Engineer: The target is the ABC transporter domain of the human cystic fibrosis transmembrane conductance regulator: NGDDSLFFSNFSLLGTPVLKDINFKIERGQLLAVAGSTGAGKTSLLMVIMGELEPSEGKIKHSGRISFCSQFSWIMPGTIKENIIFGVSYDEYRYRSVIKACQLEEDISKFAEKDNIVLGEGGITLSGGQRARISLARAVYKDADLYLLDSPFGYLDVLTEKEIFESCVCKLMANKTRILVTSKMEHLKKADKILILHEGSSYFYGTFSELQNLQPDFSSKLMG

The starting nanobody, numbered sequentially, is: EVQLVESGGGLVQPGGSLRLSCAASGFTFSGVFMSWVRQAPGKGLEWVATIQLNPYNKDYVDSVKGRFTISRDNAKKSLYLQMNSLRAEDTAVYYCAKIDLFTEKGYFDYRGQGTLVTVSS

The two are predicted to dock like this:
Amino acid sequence: NGDDSLFFSNFSLLGTPVLKDINFKIERGQLLAVAGSTGAGKTSLLMVIMGELEPSEGKIKHSGRISFCSQFSWIMPGTIKENIIFGVSYDEYRYRSVIKACQLEEDISKFAEKDNIVLGEGGITLSGGQRARISLARAVYKDADLYLLDSPFGYLDVLTEKEIFESCVCKLMANKTRILVTSKMEHLKKADKILILHEGSSYFYGTFSELQNLQPDFSSKLMG
Amino acid sequence: EVQLVESGGGLVQPGGSLRLSCAASGFTFSGVFMSWVRQAPGKGLEWVATIQLNPYNKDYVDSVKGRFTISRDNAKKSLYLQMNSLRAEDTAVYYCAKIDLFTEKGYFDYRGQGTLVTVSS
């Protein structure tokens, strides 16, 4: 079954445990929100899922392709369109849907070159928010079986973040299997399941309702 | 200190093959995406291919699909580009690059000197 993920981890990288006894699964089409303070194990979890770290115990099961959006946005030399489609076959409807959901239509419309504006070395300089939205668009445009979105809303104001979370993560990607790393309460409320990490271990796994009822101090695990 | 050293370029005829290598040091090689980019004479940089942490997860610019294969060997900290069915338009200096995914910088870095591939009859 390609939709089930089960993690058991007792990793030590040069004397430092990374993850311990992590268990969760995501069914096809679900949104899992992953939260925790800095150092809680979120990056390590993403690397395990991407196949970078082998668990000392347990298994990771997934089938198909993974699309990853890093919290640390990046731009390749090339046009904005090339950066978004990033080697995937061009489809006008898909492309327009993605740039709309990521609120890039207005930015692109203001460039004389439109979609052909050159980015990176030799091109225009982008704001942090523009880079973040382009990186999200790249990850979303890719056709994948699992989308890993690592705090993808950097440099965005609260309203813009809320709008893109709704238009992109919730609506455009409604039928996609998604893991969103986030500390925002609004995102946790919308997720099918929540995993809260603390010091490399699972503090909580379940629904938002269960979280509120069973772990009333969960906010301290989100803030660090 | 980050170092990327490309090799394997040369002069080949159209239809020929070359295998490019990139030796990496100064960073955790297995923790980054690796890419090849190229710069044709008088032109800007062009992205060619990227390989993710899982070596089966690869992306290519459309013009090289089916002809080029990117691969990595994490034990040797090496990145490769197997180029088959080469065409004149593949003539360029090829650079390997890393994409930092988990650092504050979010950084595409291609610090090597590159390796020249010339495809001419």

Analyst: Every structure and effect on binding here is computed, not measured in an experiment.

Engineer: Binder T103, in CDR3, grazes target F72. Does T103S improve affinity?

Analyst: No, predicted affinity is steady, so the start remains the running best. Serine also just brushes F72, suggesting threonine's methyl matters little.

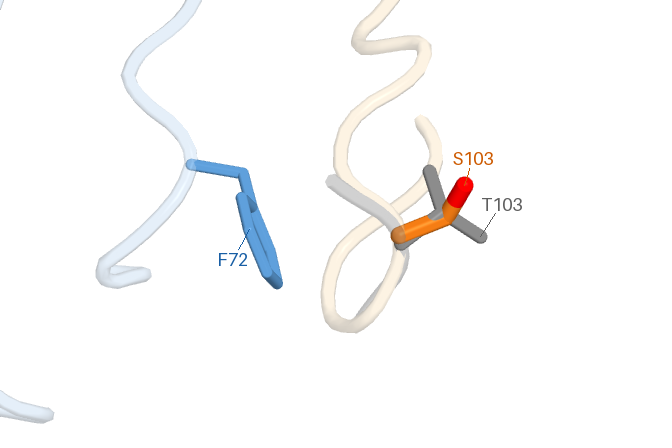
T103S beside target F72, with the old side chain gray, the new one orange and target residues blue. Here and below, any dashes link polar atoms that lie close in one sampled model; the text goes by what most predictions agree on, which may be fewer bonds.

Engineer: Binder I99, in CDR3, rests against target W74 and M76. With I99F, does binding go down?

Analyst: Yes, predicted binding drops sharply. Phenylalanine keeps both partners, but binder L101 loses target F68 and S70. The larger ring probably displaces the loop.

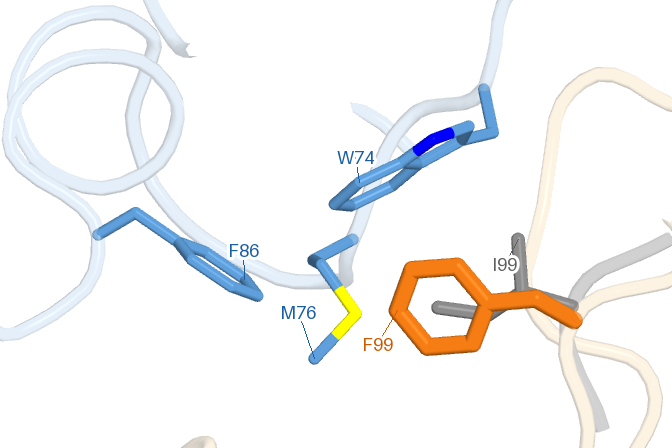
I99F with target W74, M76 and F86.

Engineer: Binder L101 touches target F68, and its backbone hydrogen-bonds to S70. Would you expect L101V to loosen the hold?

Analyst: No, the modelled hold tightens, making this the running best. Valine keeps the same contacts; its branching near the backbone may steady CDR3.

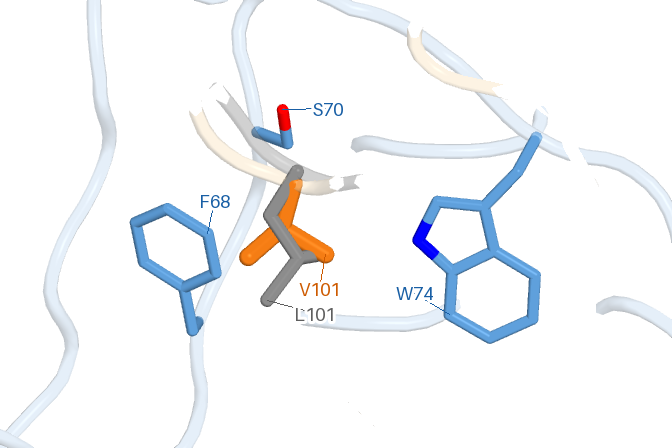
L101V with target F68, S70 and W74.

Engineer: Binder Y107, in CDR3, has no consistent target contact. Would Y107P make the binder better?

Analyst: Probably not; it looks worse. Proline reaches target M76, but binder F108 loses that contact, and binder D59 leaves target F86. Proline's constrained backbone may distort CDR3.

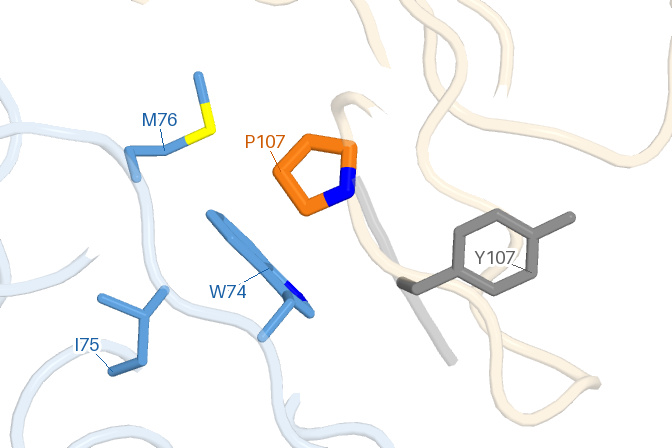
Y107P with target W74, I75 and M76, the old binder overlaid on the new pose.

Engineer: Binder Q52, in CDR2, skims target M50, I66 and K142. Is Q52T a help, a hindrance or neither?

Analyst: A large predicted hindrance. Threonine hydrogen-bonds to target E52, but the binder shifts, losing contacts with target F86 and G87. New polar bonds apparently cannot compensate.

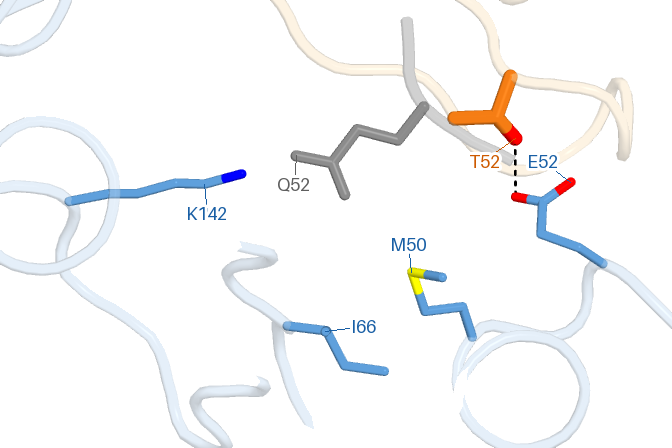
Q52T with target M50, E52, I66 and K142.

Engineer: Binder L53, in CDR2, lies against target M50. Does L53W improve affinity?

Analyst: No, computed affinity falls steeply. Tryptophan keeps M50 and hydrogen-bonds to target E52, but binder D59's salt bridge to target K142 breaks, as does binder Y110's bond to target E121. The bulk may strain the fit.

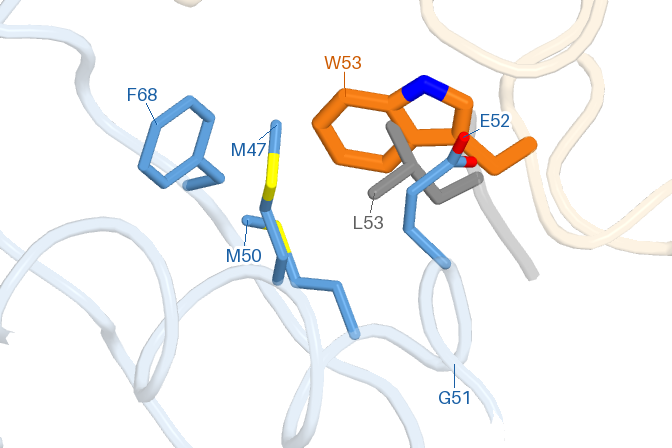
L53W with target M47, M50, E52 and F68.

Engineer: Binder S35, in CDR1, hardly reaches target M76. If I introduce S35Y, does binding go down?

Analyst: No, it is predicted to hold steady. Tyrosine meets target F86 in a shifted pose, while binder T50 and D59 lose it, which looks like an even trade.

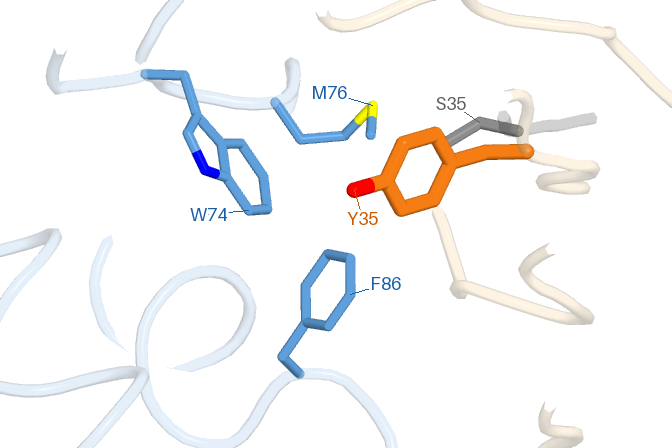
S35Y with target W74, M76 and F86.

Engineer: Binder N57, in CDR2, brushes target R65 and I66. Would N57W loosen the hold?

Analyst: Yes, the predicted hold loosens greatly. No reliable pose emerges, so contacts cannot explain it; tryptophan may simply be too large here.

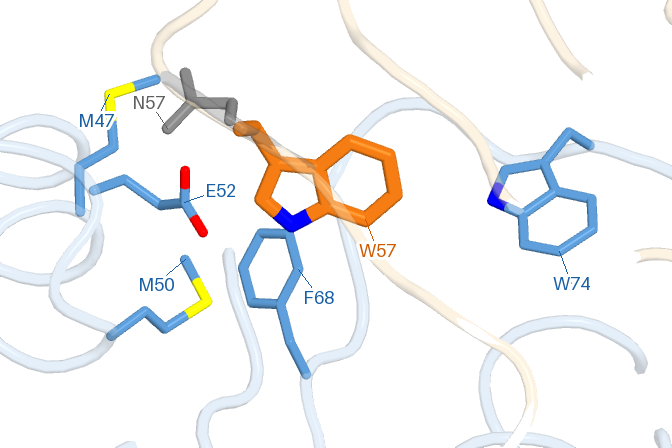
N57W with target M47, M50, E52, F68 and W74, the old binder overlaid on the new pose.

Engineer: Binder T50, in CDR2, sits against target F86. Would T50V make the binder better?

Analyst: Probably not; it looks worse. Valine keeps F86, but binder D59 loses it, although binder Y107 gains hydrogen bonds. Since the shapes are similar, threonine's hydroxyl may help organize this patch.

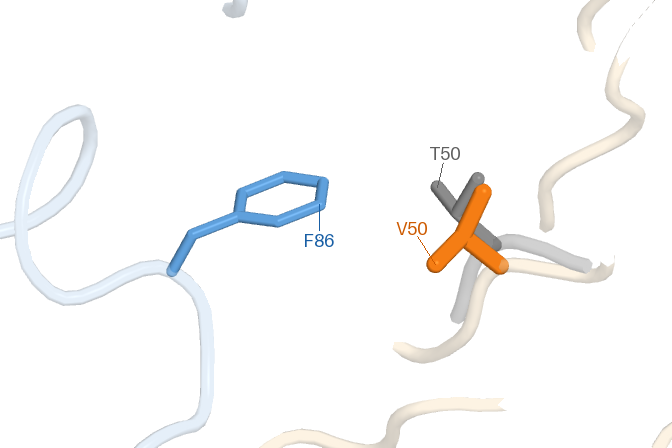
T50V with target F86.

Engineer: Binder T103 still only grazes target F72. What is your verdict on T103L?

Analyst: Neither help nor hindrance, by prediction. Leucine engages F72 no more than threonine or serine, so this position seems tolerant.

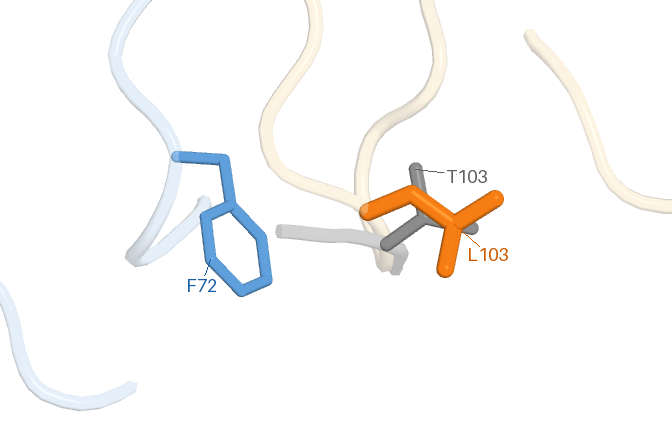
T103L with target F72.

Engineer: Binder Y110, in CDR3, hydrogen-bonds to target E121. Does Y110N improve affinity?

Analyst: Yes, predicted affinity improves, and this replacement joins L101V in the running best. Asparagine makes no lasting target contact, but binder framework residues do: R111 forms a salt bridge with E121, and V37 meets target P77. Removing the ring may let the opposite charges pair.

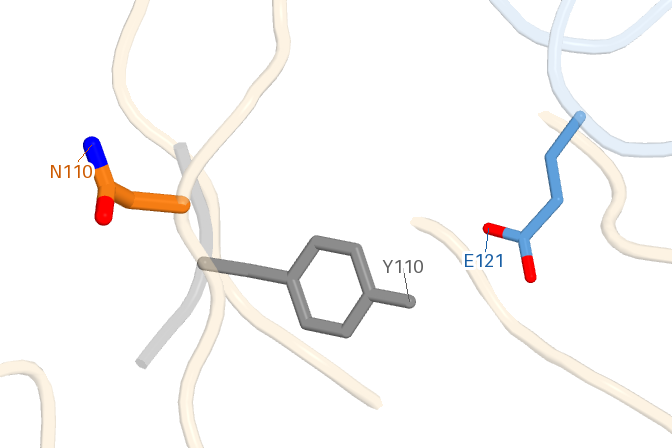
Y110N with target E121.

Engineer: Binder S30, in CDR1, hydrogen-bonds to target E52. With S30Y, does binding go down?

Analyst: No, computed binding holds steady, and the running best stands. Tyrosine instead lies against target M47 and target L53, so nonpolar contact plausibly offsets the lost bond.

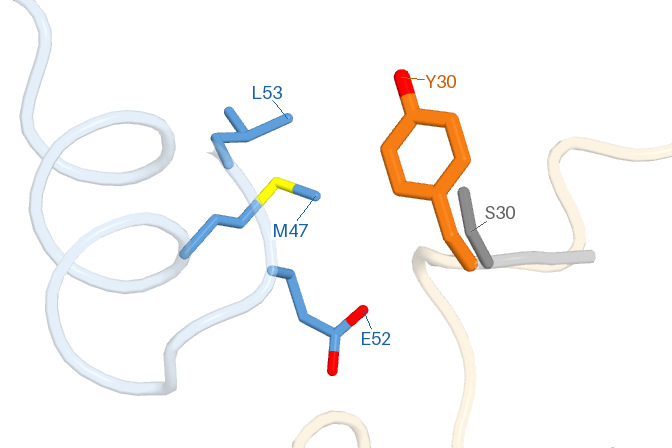
S30Y with target M47, E52 and L53.

Engineer: Binder V101 now touches target F68 and S70, keeping its backbone bond. Would reverting with V101L loosen the hold?

Analyst: Yes, the modelled hold loosens. Leucine retains F68 and the bond but no longer nestles against S70, and binder F102 loses target L46 and F68. This step again suggests valine seats the loop better.

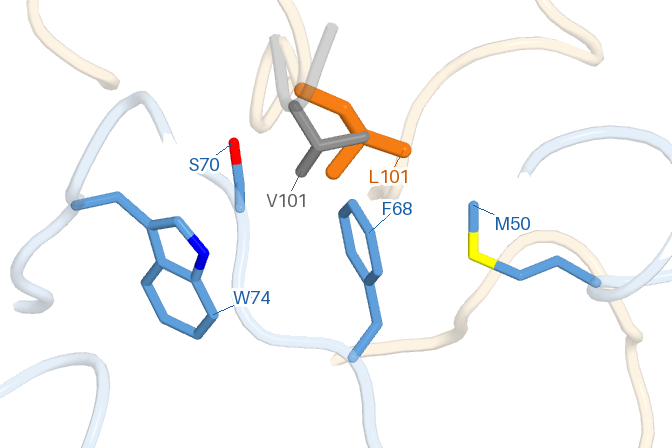
V101L with target M50, F68, S70 and W74.

Engineer: Binder G31, in CDR1, scarcely contacts target M47. Would G31N make the binder better?

Analyst: Probably, yes, slightly, and it enters the running best. Asparagine still only skims M47. Binder Y107 gains target M76 while binder F102 loses target L46, leaving the cause unclear.

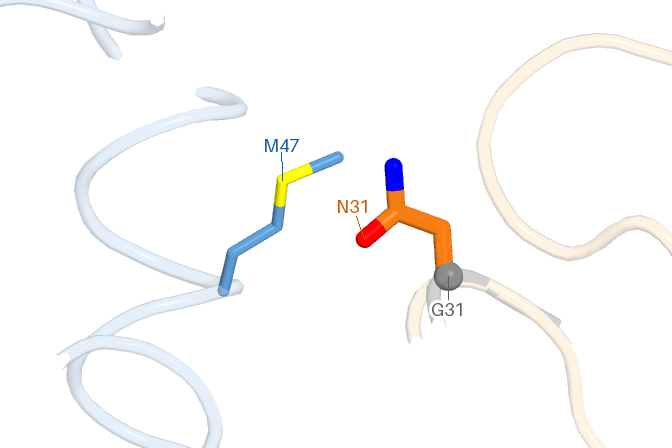
G31N with target M47.

Engineer: Binder V101 still contacts target F68 and S70. Is V101I a help, a hindrance or neither?

Analyst: Neither, really, in the predictions. Isoleucine keeps those contacts and adds target M50, while binder F102 loses F68. Isoleucine and valine both branch at the beta carbon, unlike leucine, which may be what matters.

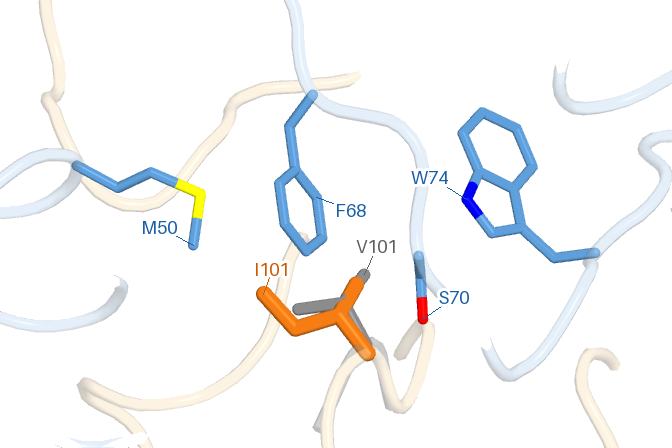
V101I with target M50, F68, S70 and W74.

Engineer: Which design is best overall?

Analyst: The one carrying G31N, L101V and Y110N, predicted to bind far better than the start: EVQLVESGGGLVQPGGSLRLSCAASGFTFSNVFMSWVRQAPGKGLEWVATIQLNPYNKDYVDSVKGRFTISRDNAKKSLYLQMNSLRAEDTAVYYCAKIDVFTEKGYFDNRGQGTLVTVSS

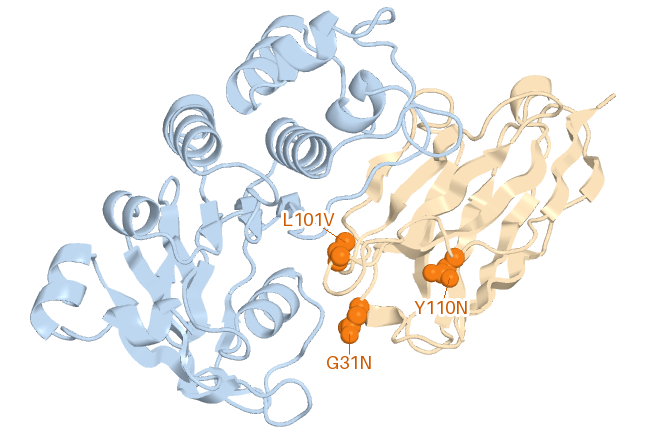
The final complex, target pale blue and binder pale orange, with side chains that differ from the start as orange spheres.

Engineer: What does this target want from a binder?

Analyst: The predictions favor broad nonpolar contact supported by salt bridges. In CDR3, binder I99 and Y107 cover target W74 and M76, while binder F102 meets target T43, M47 and F68. Binder position 101 does best with a beta-branched side chain beside target F68 and S70.

Binder F33 and L53 cover target M50, binder W47 and T50 meet target F86, and binder V37 and L45 meet target P77. Acidic binder D59 pairs with target K142, and basic binder R111 with target E121, apparently helped by a smaller neighbor at 110.

The predictions disfavor bulky aromatics at binder positions 53, 57 and 99, proline at 107, threonine at 52 and valine at 50. Positions 30, 35 and 103 tolerate the replacements tried. A new contact seems to offer little when it costs established ones, especially around target F68, F86 and K142.